Sequence edits in a minibinder against a bacterial protein

The target is a bacterial pyridoxamine 5'-phosphate oxidase N-terminal domain-containing protein.

Target sequence: MSKIYDFLTEAKFFFIATNDGDQPKLRPFGSHIEMDGKIMFAVGDQKAVYKQMLANPLCEIAACKPDGVWLRYTGKIVFDDEPEYLEAMYATSPLLKEIYNEKTGFKMKIFHLEDATAFIMPPIGEPEKLL

Starting binder sequence: SNAAFEDGVEADLSKLTDLQKFVYVIIKMLRKFLKRKGLLGLYPEVKKILVKYKDDKDKLIEELSKVIARAKKNPAKYGDYYFYIMFMVVIAAQ

This is the structural model for those sequences.
Amino acid sequence: MSKIYDFLTEAKFFFIATNDGDQPKLRPFGSHIEMDGKIMFAVGDQKAVYKQMLANPLCEIAACKPDGVWLRYTGKIVFDDEPEYLEAMYATSPLLKEIYNEKTGFKMKIFHLEDATAFIMPPIGEPEKLL
Amino acid sequence: SNAAFEDGVEADLSKLTDLQKFVYVIIKMLRKFLKRKGLLGLYPEVKKILVKYKDDKDKLIEELSKVIARAKKNPAKYGDYYFYIMFMVVIAAQ
Repeated sequence: MSKIYDFLTEAKFFFIATNDGDQPKLRPFGSHIEMDGKIMFAVGDQKAVYKQMLANPLCEIAACKPDGVWLRYTGKIVFDDEPEYLEAMYATSPLLKEIYNEKTGFKMKIFHLEDATAFIMPPIGEPEKLL
Repeated sequence: SNAAFEDGVEADLSKLTDLQKFVYVIIKMLRKFLKRKGLLGLYPEVKKILVKYKDDKDKLIEELSKVIARAKKNPAKYGDYYFYIMFMVVIAAQ
């Protein structure tokens, strides 16, 4: 597993910033997988954030640990539609199946970042560049 | 109406808003989870918040966050319960 994946796992929750026109919008996420060299995330197709991602794929992810060390992971959202990624996300976060199904009509979308940079930011000292 | 959100009721989700669908699903899952963890004492308050704010996402998140803060102050009693409420907040906030 990559350093980025491990950091997100240890942080448990992380924030994803998207663009609503000229207005930055930010909300927490808590589910991720790593497969085929890609770190992937889940979003519901009914969510405002999904529509923001479709309109402008530029985003930034921040995750902070209690000791003040944090990750800045910036890039362009690209959606992944392979069925095996959906299955892996459900295996990692089983509660997502209860939300995303035929009864609710909600569809889960999987995405990763391309053209990405990543930094580990200590509270003191120099950032560590991961990408 | 609040009738769709009462214990044991199977609702027609096609008549619910997206937030109401989320609230409906979470109520069904939460009771089972809290019972399994020996935390059913927390269910009435959290259910009341979910039902009361089923039409107001910002208020729902605000009130659930108060429950999280209280649970974190007494980890011996609540264990990791606040992580489950955080998951609900995370999904609602998306």

All structures and binding effects described here are predicted by computation, and none has been measured in a laboratory.

Round 1 applies K21E+Q94Y to the starting design, our first parent sequence. The binder's K21, in helix 1, hydrogen-bonds to the backbone of target T104 and lies against target F106, while its C-terminal Q94 touches target F29 and K47. According to the prediction, K21E+Q94Y makes the binder worse at holding the target. The variant cannot be placed reliably. Either the charge reversal or the bulky ring could be responsible, and neither is kept.

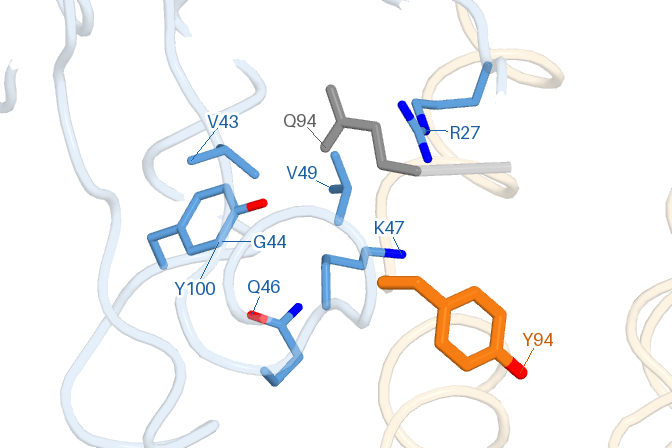
Q94Y laid onto the parent's pose, with the old side chain gray, the new one orange, and target residues including R27, V43 and K47 blue. Each close-up shows one of several predicted models, with close polar atoms joined by dashes; a bond that most other predictions lack is treated as absent in the text.

Round 2 tries M86V+I91K in helix 4. M86 rests on target F13, and I91 touches target I99 while its backbone hydrogen-bonds to target K47. Introduce this pair and what you get is a decline in predicted binding. No dependable pose emerges. A charge beside the nonpolar I99 is a plausible cost, though the two edits are not separated here. The parent stands.

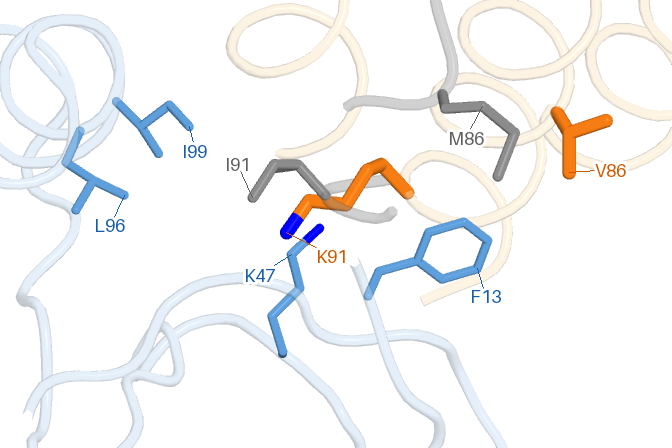
I91K and M86V, with target F13, K47, L96 and I99.

Round 3 makes F22I in helix 1, where the phenylalanine has no steady contact with the target. Relative to the parent sequence, F22I is predicted to give a better binder. I22 reaches target I99 and F106, and the pose shifts, bringing binder V90, A92 and A93 against target I99, P28 and K47 respectively. The smaller side chain may let both helices settle more comfortably. F22I is carried forward.

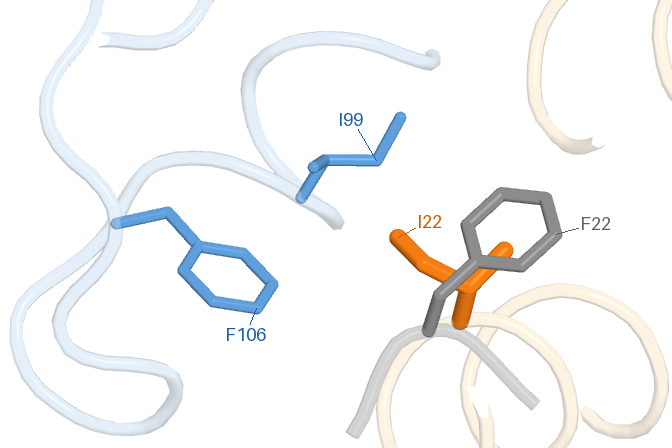
F22I, with target I99 and F106.

Round 4 tests I68A+F83Y, in helices 3 and 4. Neither original residue touches the target consistently. According to the prediction, the pair makes the binder no better or worse at holding the target. A68 stays off the interface, while Y83 meets target K12 and F13. In a shifted pose, helix 4 gains packing on target F13 and L95, but contacts with target I99 and P28 are lost. These changes may cancel out, and the parent is retained.

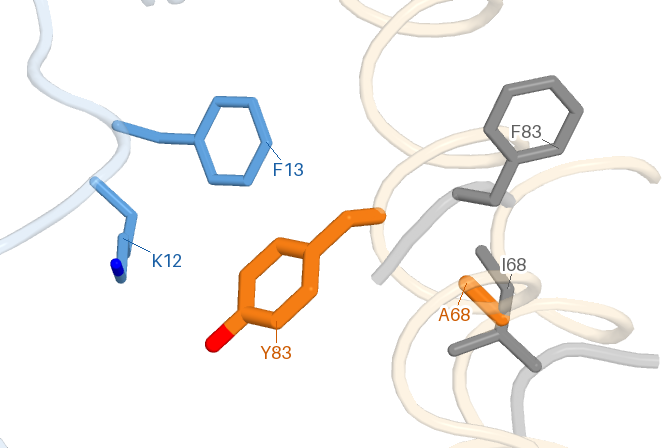
F83Y and I68A, with target K12 and F13.

Round 5 takes F83Y alone, again replacing a ring with no regular partner on the target. Introduce it and the computed result is a decline in binding. The pose shifts and gives up the same contacts as in round 4, but now Y83 finds no steady partner, and binder K28 approaches target K103. Repulsion between these lysines may contribute. The edit is dropped, and the comparison suggests that its effect depends on the surrounding sequence.

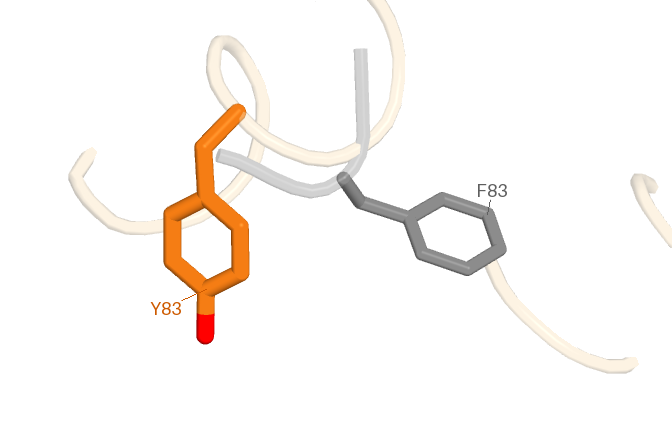
F83Y, with no target residue near enough to draw.

Round 6 makes P75W, at a helix 4 position with no lasting target contact. Relative to the parent sequence, P75W is expected to make a poorer binder. The model cannot settle on a pose, so contacts offer no explanation. Exchanging a rigid proline for a large ring might disturb the binder's own fold. Proline stays.

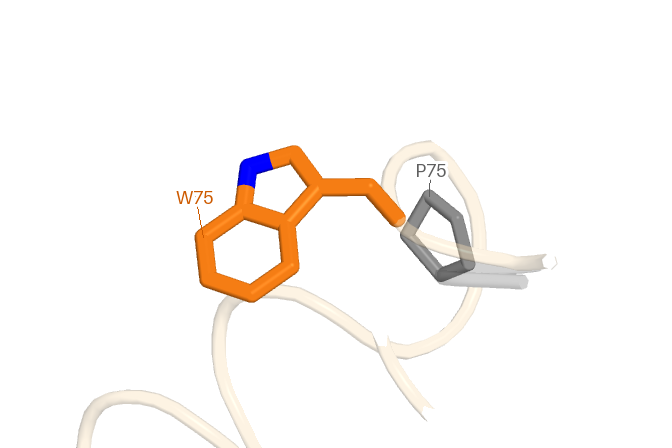
P75W laid onto the parent's pose, with no target residue close enough to show.

Round 7 tries L13A in the loop before helix 1, where the leucine lies against target K103 and T104. According to the prediction, L13A makes the binder far worse at holding the target. Its placement becomes uncertain. Alanine is probably too short to cover the carbon-rich parts of those two side chains, and the edit is discarded.

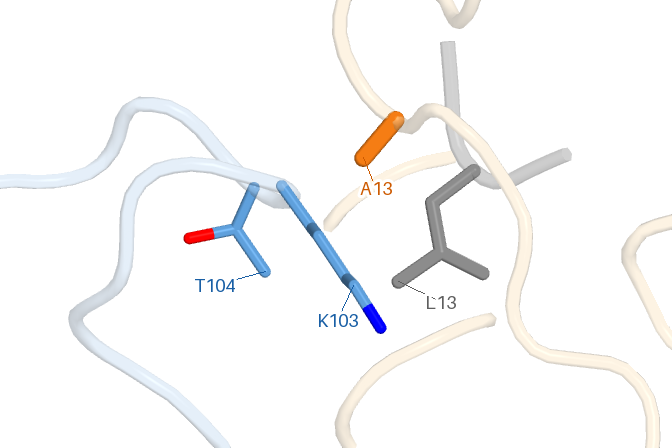
L13A, with target K103 and T104.

Round 8 replaces the same leucine, still against target K103 and T104, through L13S. Introduce serine and what you get is a steep decline in predicted binding. Again there is no trustworthy pose. A hydroxyl apparently cannot make up for lost nonpolar bulk, even beside polar target residues. L13 remains.

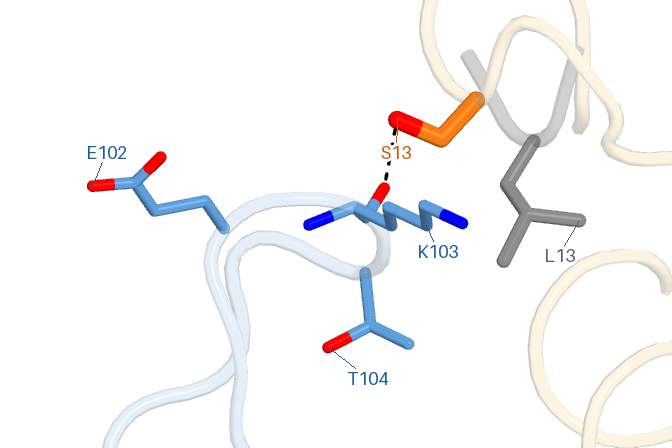
L13S, with target E102, K103 and T104.

Round 9 combines I68A+A92L. I68 has no steady target contact, and A92, in helix 4, touches target P28. Relative to the parent sequence, the pair gives a better binder in the model. L92 only grazes target K47, and A68 remains off the interface. The pose shifts so that binder M86 meets target F13 and binder F87 meets target G30 and L95, while binder I22 leaves target I99 and F106 and binder V90 also leaves I99. Reseating helix 4 may explain the gain, but neither edit can claim it alone. Both are carried forward.

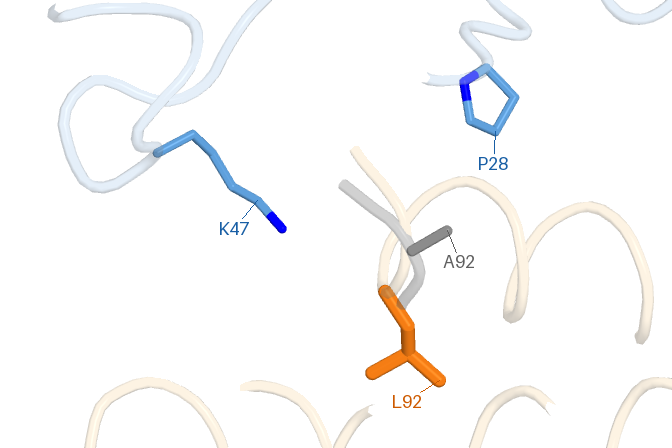
A92L, with target P28 and K47.

Round 10 tests A11E+A93D. The loop residue A11 brushes target K103, and A93 in helix 4 sits on target P28. According to the prediction, these edits make the binder much worse at holding the target. No clear arrangement of the complex results. Aspartate against a proline ring would shed water without gaining a charged partner, a likely penalty, although A11E may share the blame. Neither is kept.

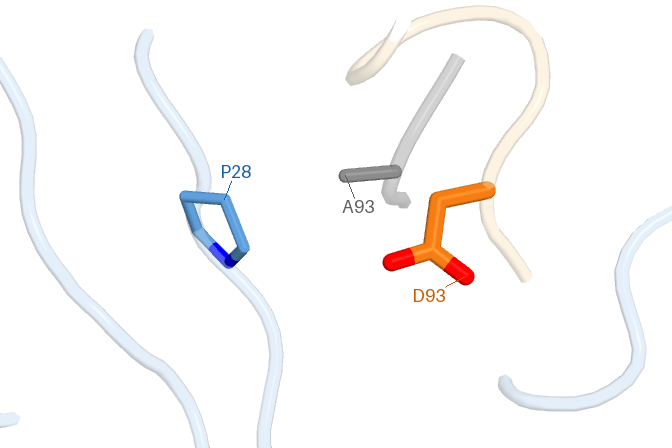
A93D, with target P28.

Round 11 makes V25I+F83Y. V25 in helix 1 touches target E98 and I99, and F83 in this parent touches target K12. Introduce the two together and modelled binding improves. I25 keeps the same partners, and Y83 spans target K12 and F13. Binder I22 regains target F106 and binder I91 reaches target L95, though binder K21 loses its packing against target T104. Slightly larger side chains may fill the interface better in this pose, but their shares are unknown. Both join the parent sequence.

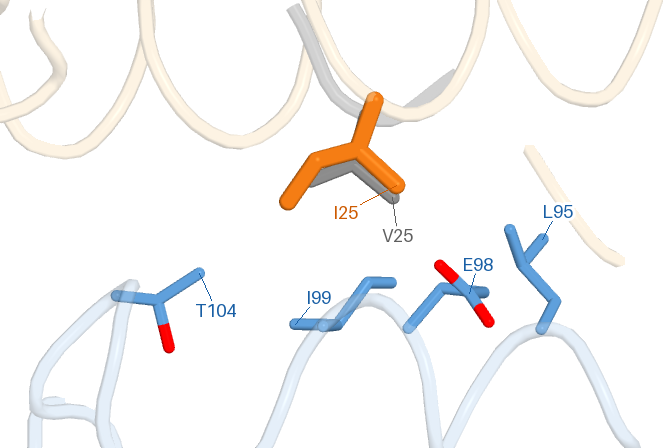
V25I, with target L95, E98, I99 and T104.

Round 12 tries K21Q. The lysine still hydrogen-bonds to the backbone of target T104 and lies along target F106. Relative to the parent sequence, K21Q is predicted to make a far poorer binder. The variant has no well-defined pose. Glutamine can donate hydrogen bonds, but it is shorter and neutral, so reach or charge probably matters here. The parent is unchanged.

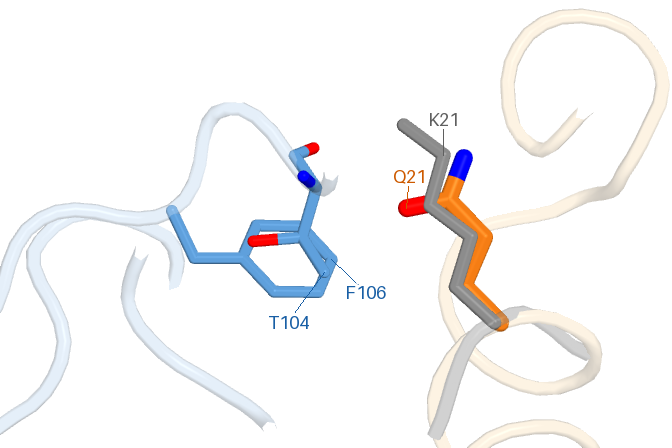
K21Q laid onto the parent's pose, with target T104 and F106.

Round 13 puts K21W at that same contact with target T104 and F106. According to the prediction, K21W makes the binder far worse at holding the target. Its position on the target is unresolved. An aromatic surface seems no substitute for lysine's slender chain and charged tip, a reading that also fits the glutamine and glutamate variants. K21 stays.

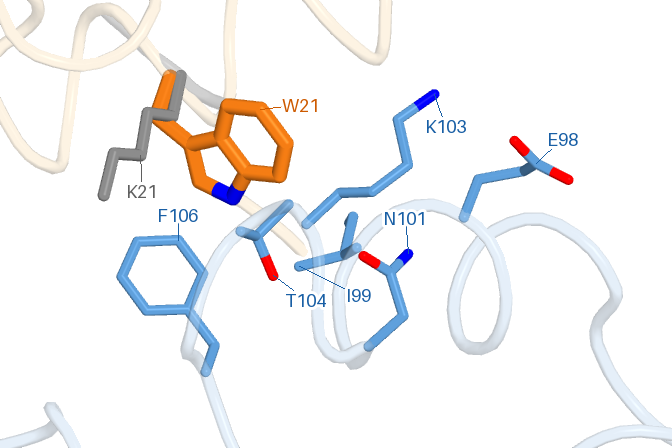
K21W laid onto the parent's pose, with target residues including E98, T104 and F106.

Round 14 isolates M86V, where methionine rests on target F13. Introduce it and what you get is essentially no shift in predicted binding. Valine also touches F13, so a smaller nonpolar group appears sufficient. This points toward I91K as the trouble in round 2, although the parent has changed since then. M86 is retained.

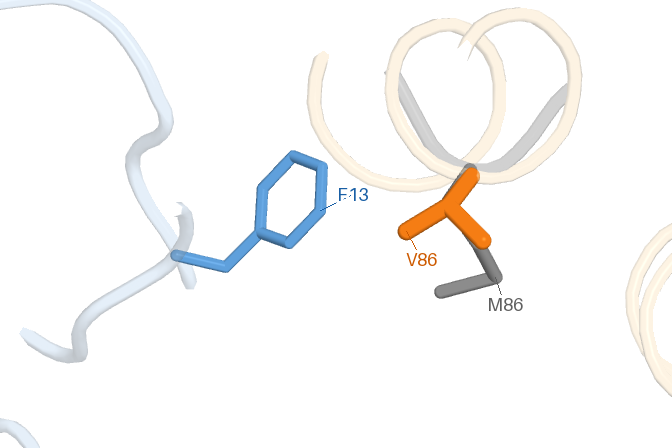
M86V, with target F13.

Round 15 makes M29H in helix 1, where methionine contacts target L95 and E98. Relative to the parent sequence, M29H yields a better binder by computation. Histidine keeps both contacts and adds a hydrogen bond to E98, while binder I22 slips off target F106. The site may suit a polar group that can still pack. H29 is carried forward.

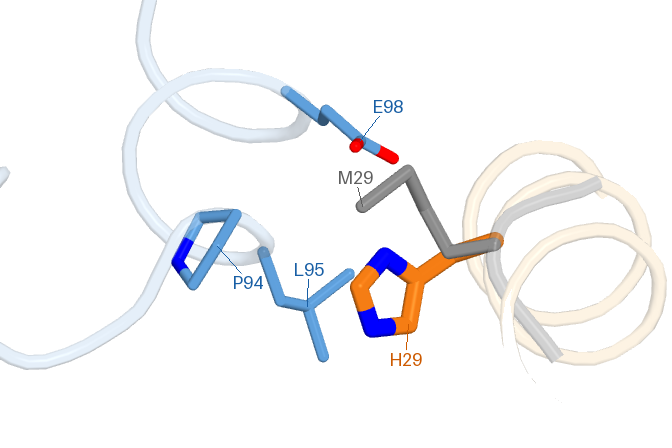
M29H, with target P94, L95 and E98.

Round 16 follows with H29E, replacing the histidine that touches target L95 and hydrogen-bonds to target E98. According to the prediction, H29E makes the binder better at holding the target. E29 touches both residues, but loses the hydrogen bond and puts a negative charge near E98, so the local contacts do not explain the gain. It may come from helix 4, where Y83 and F87 pick up packing against target F13. E29 enters the parent sequence.

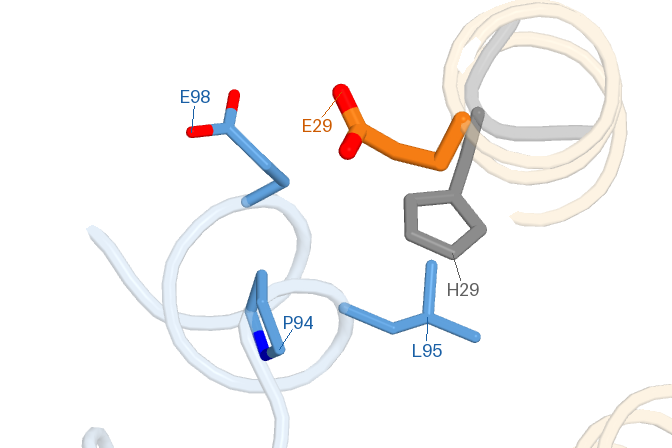
H29E, with target P94, L95 and E98.

Round 17 tests L92Q, at a leucine that only skims target K47. Introduce glutamine and the expected result is a large decline in binding. Q92 touches target I99 and its backbone hydrogen-bonds to K47, and binder I22 also reaches I99. However, binder F87 loses target G30 and L96, and binder I91 loses target L95. Leucine may therefore serve by positioning helix 4, with the new contacts a poor trade for that packing. L92 is kept.

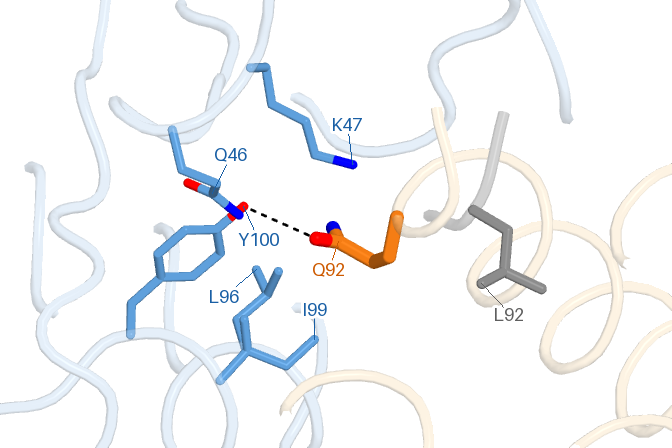
L92Q, with target residues including K47, L96 and I99.

Round 18 combines E29D+Y84F. E29 lies against target L95 and E98, and Y84 in helix 4 makes glancing contact with L95. Relative to the parent sequence, the pair makes a poorer binder in the prediction. D29 reaches only L95, and F84 has no steady contact. Binder I22 gains target I99, but binder Q94 loses a hydrogen bond to the backbone of target G44. The shorter acid or the missing hydroxyl could be the cause, and both edits are dropped.

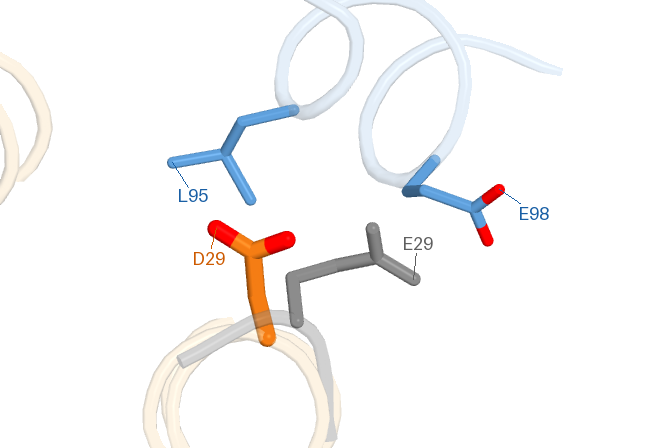
E29D, with target L95 and E98.

Round 19 makes I22L, where the isoleucine in the current parent touches target F106. According to the prediction, I22L leaves the binder about as good at holding the target. Leucine contacts both target I99 and F106, yet the added contact brings no clear benefit. Either medium-sized aliphatic side chain seems to fit, and I22 stays.

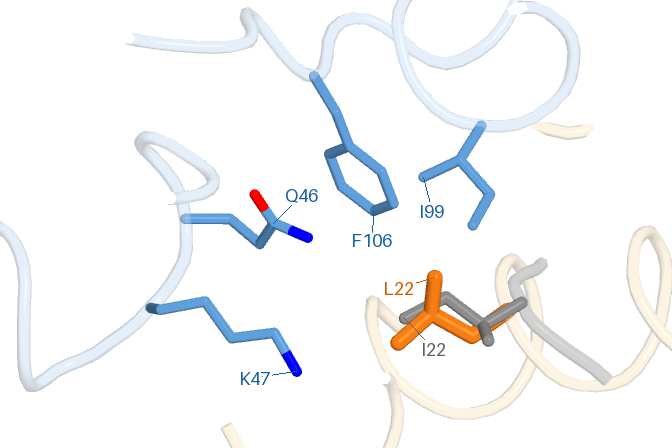
I22L, with target Q46, K47, I99 and F106.

The best design overall is the parent sequence from round 16, which differs from the start by F22I+V25I+M29E+I68A+F83Y+A92L. It is predicted to bind far better than the starting design, and its interface is modelled with confidence.

Final binder sequence: SNAAFEDGVEADLSKLTDLQKIVYIIIKELRKFLKRKGLLGLYPEVKKILVKYKDDKDKLIEELSKVAARAKKNPAKYGDYYYYIMFMVVILAQ

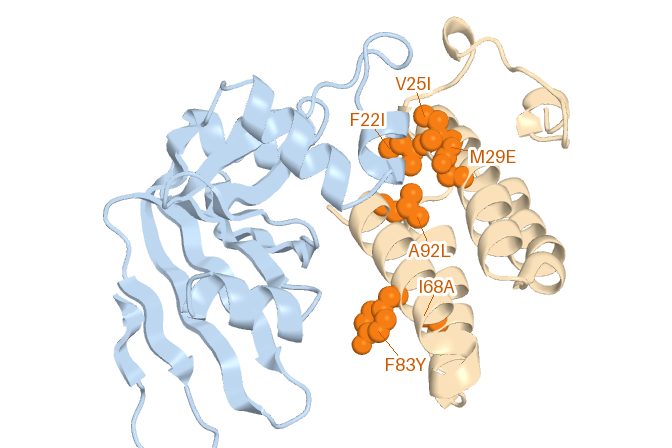
The whole final complex, with the target pale blue, the binder pale orange, and side chains that differ from the start as orange spheres.

The predictions favor a binder that engages this target with two helices and a loop. In the loop, they favor leucine at binder position 13, against target K103 and T104. In helix 1 they favor lysine at 21, reaching the backbone of target T104 and joining binder D18 against target F106. Position 22 suits isoleucine or leucine, and binder I25 and I26 cover target L95, E98 and I99. Position 29 does best with glutamate, apparently as a polar side chain long enough to span target L95 and E98.

In helix 4, the predictions favor a largely nonpolar face. Binder Y83, methionine or valine at 86, F87 and V90 gather around target F13, with tyrosine at 83 favored only in combination with other edits. Binder F87 and I91 cover target L95 and its neighbors, a small A93 sits on target P28, and L92 seems to support this arrangement while hardly touching the target. Just beyond the helix, binder Q94 hydrogen-bonds to the backbone of target A42 and G44.

The predictions argue most strongly against shrinking binder L13, replacing K21, or putting glutamine at 92, and they also disfavor tryptophan at 75. Charges at 91 and 93 are best avoided too, though that evidence comes only from paired edits.